The target is an RNA-binding protein from Chlamydiia.

Target sequence: MDLCIGSLPKELNHAELKKLVETHAQVLNAKIICQEGVSRGFGFITVSDDDAQLVIHRLHGQMLGENKLCVKKAHSKRNLPRQVYISKKWREKALEKV

Starting binder sequence: PAEEIVRLIRAGDYADAAEKAAKAIMDGSLAREDDLADVRMEAFRHFENTPEGTEKQDMLYFIISITLNAIQDIIDNS

The two are predicted to dock like this:
Amino acid sequence: MDLCIGSLPKELNHAELKKLVETHAQVLNAKIICQEGVSRGFGFITVSDDDAQLVIHRLHGQMLGENKLCVKKAHSKRNLPRQVYISKKWREKALEKV
Amino acid sequence: PAEEIVRLIRAGDYADAAEKAAKAIMDGSLAREDDLADVRMEAFRHFENTPEGTEKQDMLYFIISITLNAIQDIIDNS
């Protein structure tokens, strides 16, 4: 399962990101998004499906210096059109309960 | 922050938009469902027009994922 991770210190490299996550789960892959060779402070990590919730639980909201980490599930690119409509559906349901 | 993030996406500054969106979600300044939805929808429009396998598409994909999760959290806690 892929997780998205944001609000990383821009000086944090791939190896340091991998080491940070490996305290909780085996890292199958890690990618930091760079622009012109410079980290933009976000990226993706791959862990087993069984480890995903633990990694989110341990890291999401964790302070790394002044950075409050954002760790969430990465949604499937193939299902994104359906996932984009979910919040509209829930909003319509909330209005119906009024 | 939603208007600024949307403006960054429209300008093609996807990395700046992703950075600001993640920060704004975590510091609470981007917390309204309507604001999150505006950011997500603008990012999705650009995602559809960005070639698969590019860094730019991954930047937009990140924005979509974090805003969708934040919206889901609001729904689950309301």

All structures and binding effects described here are inferred by computation, not observed in experiments.

What happens to binding when the binder carries D58S and I75Q?

Prediction: Binding probably stays level. Binder D58 forms salt bridges with target K31 and K77 and rests against I33, whereas serine only grazes the target. Position 75 makes no lasting contact either way. The salt bridges appear dispensable in this pair, and the starting design remains the current lead.

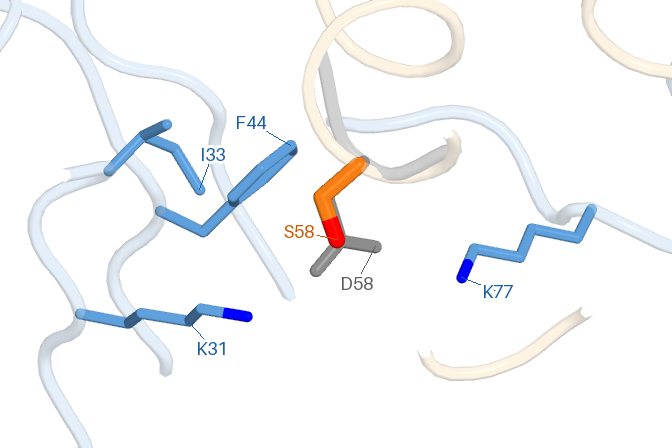
D58S beside target K31, I33 and K77, with the old side chain gray, the new one orange and target residues blue. In every panel, a dashed line is a polar contact in that particular model; the text goes by what most predictions agree on, which may be fewer bonds.

Does binding rise after M26L?

Prediction: No, it falls. Binder M26 lies against target H60, K68, L69 and C70. Leucine keeps the last three but loses H60, suggesting that this patch suits methionine's longer, flexible chain. M26 stays.

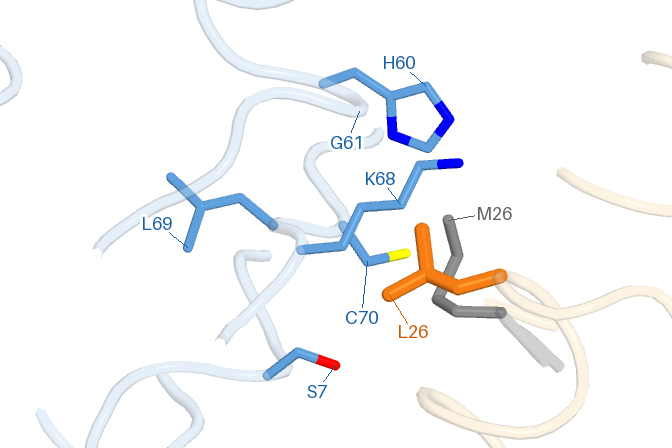
M26L with target H60, K68, L69 and C70.

Should Q72M be avoided?

Prediction: Not necessarily; it is neutral. Binder Q72 has no stable contact, and methionine only brushes target V84, probably burying little surface. The current lead is unchanged.

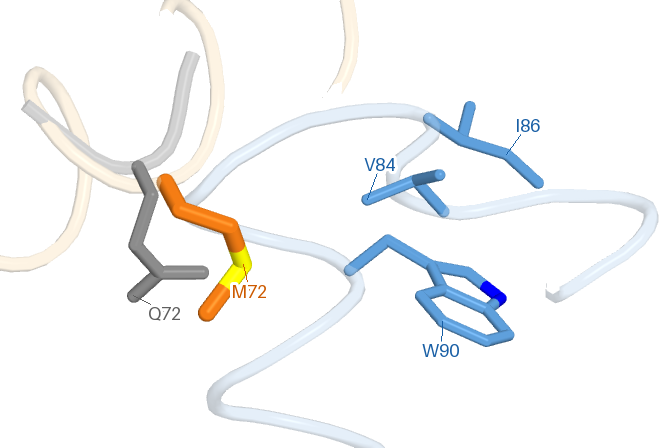
Q72M near target V84, I86 and W90.

Would A37E and S65L be worth keeping together?

Prediction: Yes, binding improves. Binder S65 only skims the target, while leucine settles against target C4, A74 and H75, plausibly filling space with nonpolar surface. E37 just reaches target V84, and binder R40 gains hydrogen bonds to the backbone of target P81 and R82. Neither substitution is tested alone, and both enter the current lead.

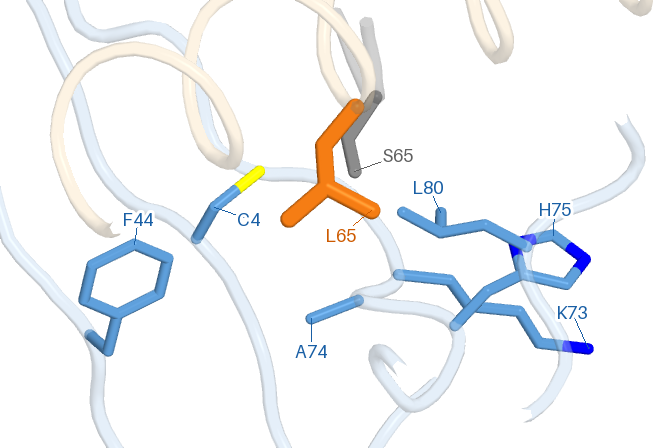
S65L among target C4, A74 and H75.

How does binding respond to E52D?

Prediction: It probably holds steady. This binder loop position has no persistent target contact with either residue, and aspartate preserves the charge. The current lead keeps E52.

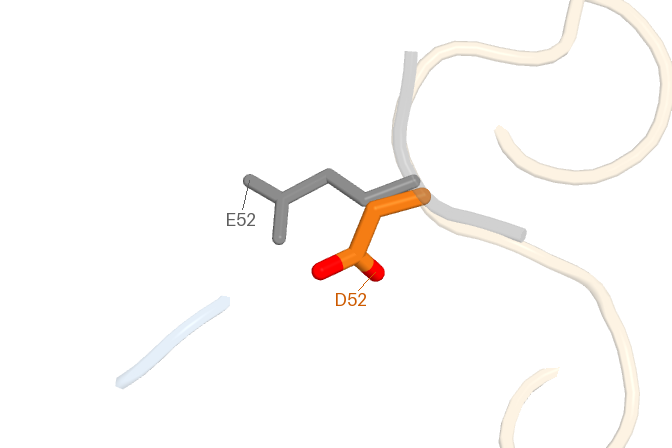
E52D, with no target residue near enough to draw.

Does binding rise after D16E and I64M?

Prediction: No, it drops. Lengthening binder D16 gives up its salt bridge with target R40. M64 still meets target L80, but binder F44 and F47 lose their contacts with that leucine, perhaps because methionine crowds them. Either substitution could be responsible, and neither is kept.

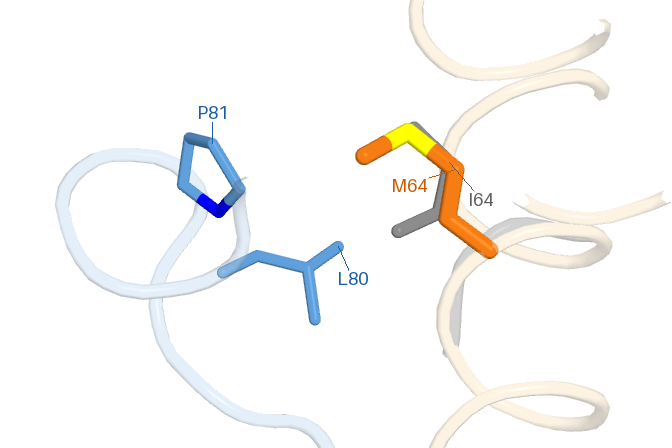
I64M beside target L80 and P81.

Should F62Q and N69D be avoided?

Prediction: Yes, binding drops sharply, and no reliable bound arrangement emerges. Binder F62 covers target C4, I5, G6 and F42, a strand surface that likely suits an aromatic ring better than a polar amide. Binder N69 hydrogen-bonds to the backbone of target K73, and aspartate lacks its donor group. Either loss could matter, and the pair is discarded.

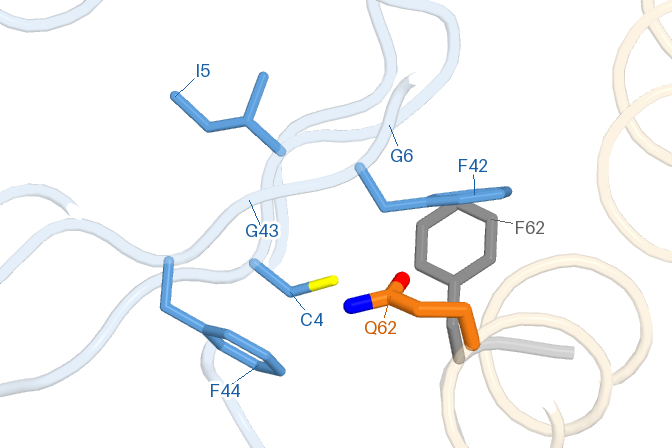
F62Q with target C4, I5, G6 and F42.

Would I64V be worth keeping?

Prediction: Not especially; binding barely changes. Valine touches target L80 just as isoleucine does, so the smaller branched side chain seems sufficient. The current lead retains I64.

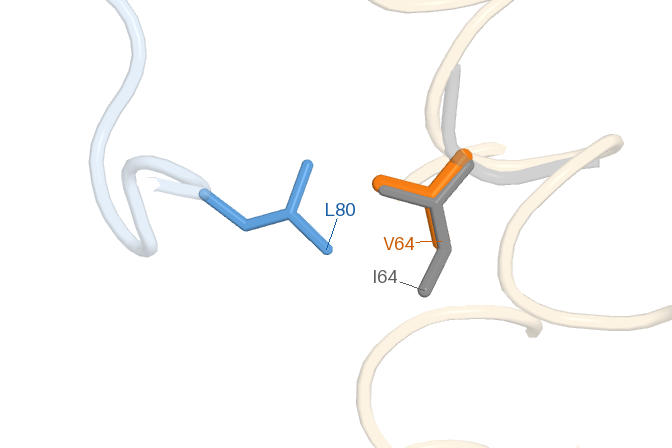
I64V next to target L80.

What happens to binding with D16Y and E55L?

Prediction: It probably improves. In the current lead, binder E55 only grazes target K31 and C34, whereas leucine makes a nonpolar contact with target I33. Y16 gives up the salt bridge with target R40 and hardly touches it. The leucine offers the clearer explanation, though the effects are not separated. Both are carried forward.

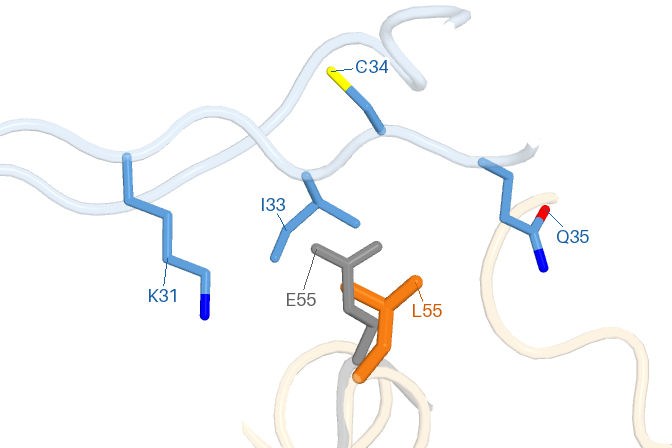
E55L near target K31, I33, C34 and Q35.

Does binding rise after E19K and K23P?

Prediction: No, it falls steeply. Binder E19 forms a salt bridge with target K10, and lysine puts two positive charges close together instead. Position 23 only brushes target S7 before and after, but proline may distort the binder's second helix. Both are plausible causes, and neither is adopted.

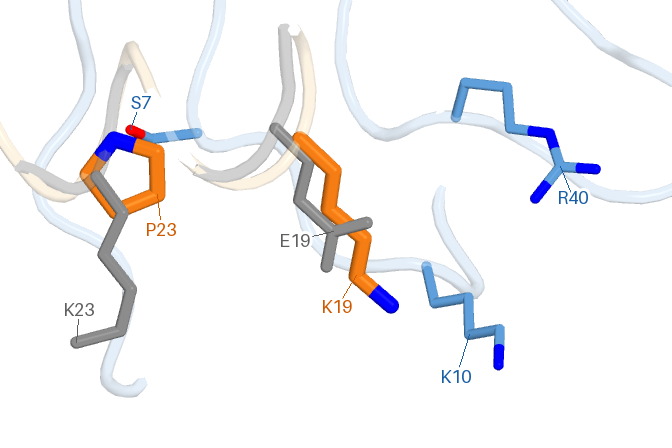
E19K and K23P with target S7, K10 and R40.

Should Y61Q and F62Y be avoided?

Prediction: Yes, binding weakens greatly, with no dependable placement of the binder. Binder Y61 nestles among target F44, H75, K77 and L80 and hydrogen-bonds to the H75 backbone, a combined role that glutamine is unlikely to fill. Tyrosine at 62 adds a hydroxyl that may not fit against target C4, I5, G6 and F42. The blame cannot be divided, and both original residues stay.

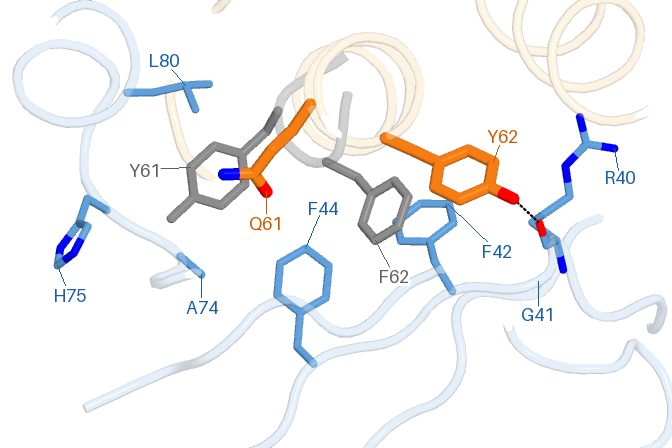
Y61Q and F62Y with target F42, F44, H75 and L80.

Would A15D and F47M be worth keeping?

Prediction: No, binding declines markedly. D15 keeps alanine's contact with target R40 and adds a salt bridge. Binder F47 lies against target K77 and L80, while methionine retains only L80. Losing the ring may outweigh the new charge pair, or aspartate may carry its own cost. The current lead stands.

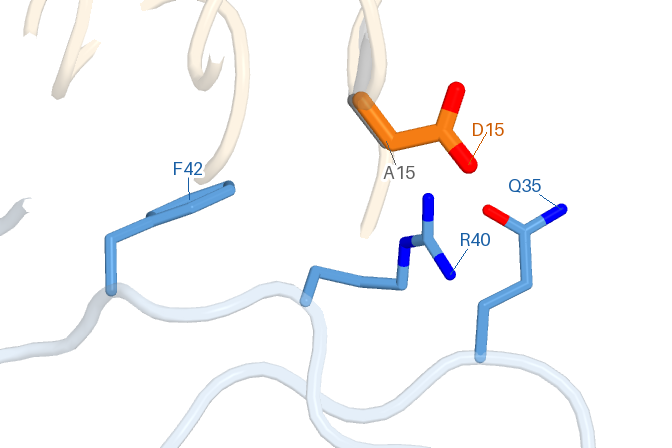
A15D beside target Q35, R40 and F42.

What happens to binding with F44L and Q72R?

Prediction: It probably stays about the same. Binder F44 rests on target L80 and R82, and leucine loses both contacts. Arginine at 72 skims target V84, as glutamine does in the current lead. The ring at 44 appears expendable, at least in this pair, which is not adopted.

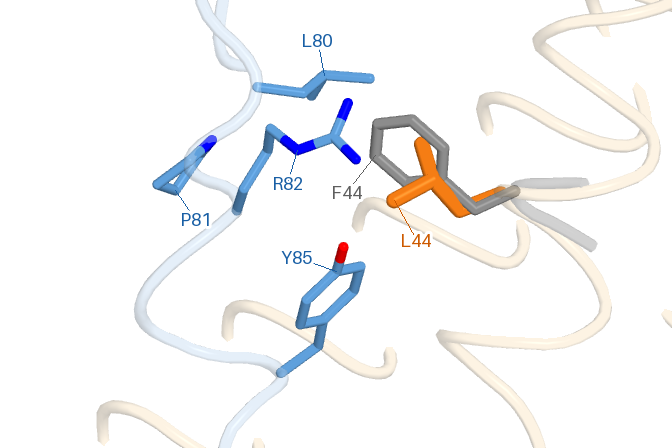
F44L near target L80, P81 and R82.

Does binding rise after E52W?

Prediction: No, it falls sharply, and the bound arrangement becomes uncertain. Binder E52 now only grazes target K77, so lost contacts do not explain the result. Since aspartate is tolerated, the loop may need a negative charge or may be unable to accommodate tryptophan's bulk. E52 stays.

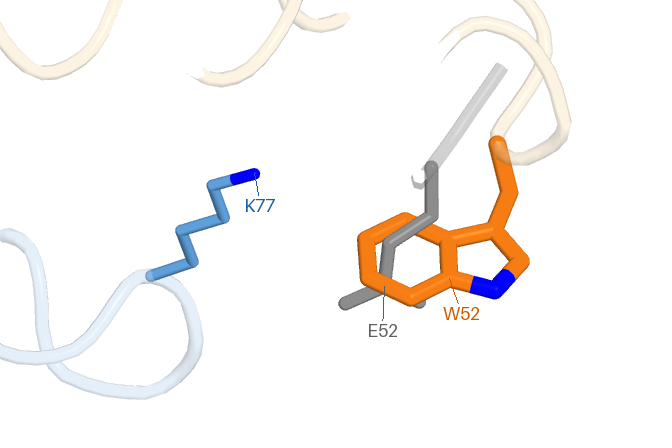
E52W overlaid on the earlier design's pose, near target K77.

Should A18I and F47Y be avoided?

Prediction: Yes, binding drops severely, leaving no trustworthy model of the complex. Binder A18 sits against target F42, where isoleucine may be too large. Tyrosine adds a polar hydroxyl to the binder ring that meets target K77 and L80. Either could disturb the fit, and both are set aside.

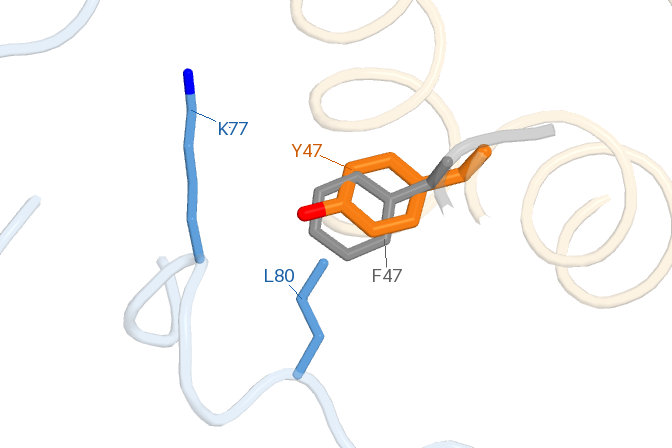
F47Y with target K77 and L80.

Would I66Q and N69E be worth keeping?

Prediction: No, binding declines greatly. Binder I66 lightly touches target C4 and C70, while glutamine leans on K72 instead. E69 keeps the contact with target K72 but trades asparagine's hydrogen bond to the K73 backbone for one to H75. Both designs with an acid at 69 fare badly, hinting that the amide matters, although each has a second substitution. The current lead is unchanged.

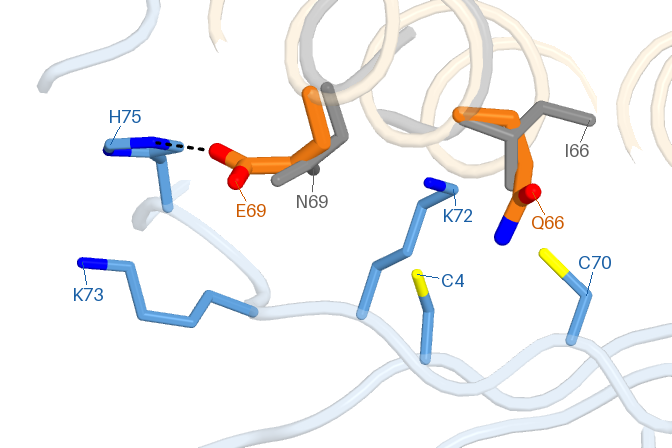
I66Q and N69E with target C4, C70, K72, K73 and H75.

What happens to binding with Q72I?

Prediction: It probably improves. Glutamine brushes target V84, and isoleucine brushes target H75. Such faint contacts do not explain the gain, and methionine's neutral result in an earlier background suggests that nonpolar character alone is not enough. Q72I joins the current lead.

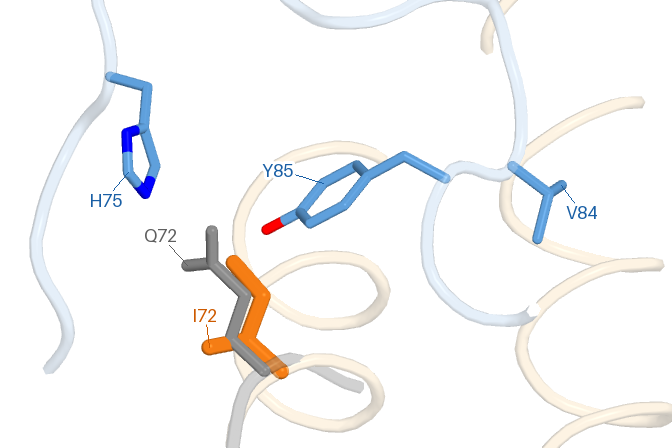
Q72I near target H75, V84 and Y85.

Does binding rise after F47E?

Prediction: No, it falls drastically, and the binder cannot be placed with confidence. Glutamate might seem a good partner for target K77, but it removes the ring that lies against K77 and L80 and puts a charge beside that leucine. This single substitution supports a need for nonpolar packing at binder position 47, and it is not kept.

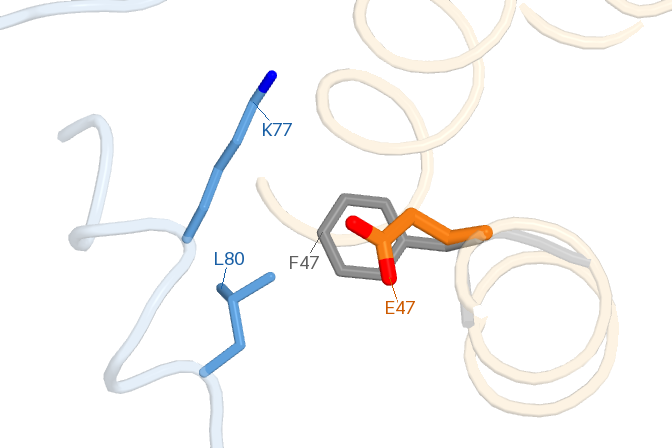
F47E overlaid on the earlier design's pose, with target K77 and L80.

The best design overall carries D16Y, A37E, E55L, S65L and Q72I. It is predicted to bind far better than the starting design, with a confidently modelled interface.

Final binder sequence: PAEEIVRLIRAGDYAYAAEKAAKAIMDGSLAREDDLEDVRMEAFRHFENTPEGTLKQDMLYFIILITLNAIIDIIDNS

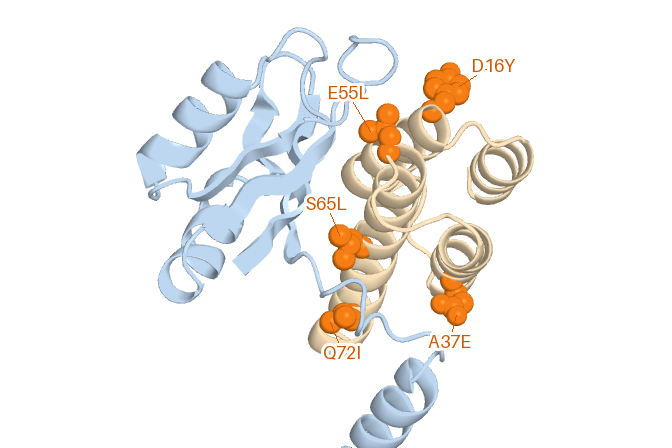
The whole final complex, with the target pale blue, the binder pale orange and side chains that differ from the start as orange spheres.

The predictions favor a binder that covers this target with closely fitted aromatic and nonpolar side chains. Binder F62 lies over target C4, I5, G6 and F42, Y61 meets target F44 and H75, and F47 lies against target K77 and L80. Of these, only F47 is tested alone, but every design altering one of them fares much worse. Binder M26 is preferred to leucine near target H60. The improving designs bring leucine at 65 against target C4, A74 and H75 and leucine at 55 against target I33, each with a companion substitution, as well as isoleucine at 72.

Among polar contacts, paired substitutions point toward keeping an acid at binder 19 opposite target K10 and asparagine at 69 by the target K73 backbone. The salt bridges of binder D16 and D58 seem less important, and position 64 accepts isoleucine or valine. The predictions argue against glutamate at 47 and tryptophan at 52 and, less certainly, against extra bulk at 18, proline at 23 and glutamine at 66.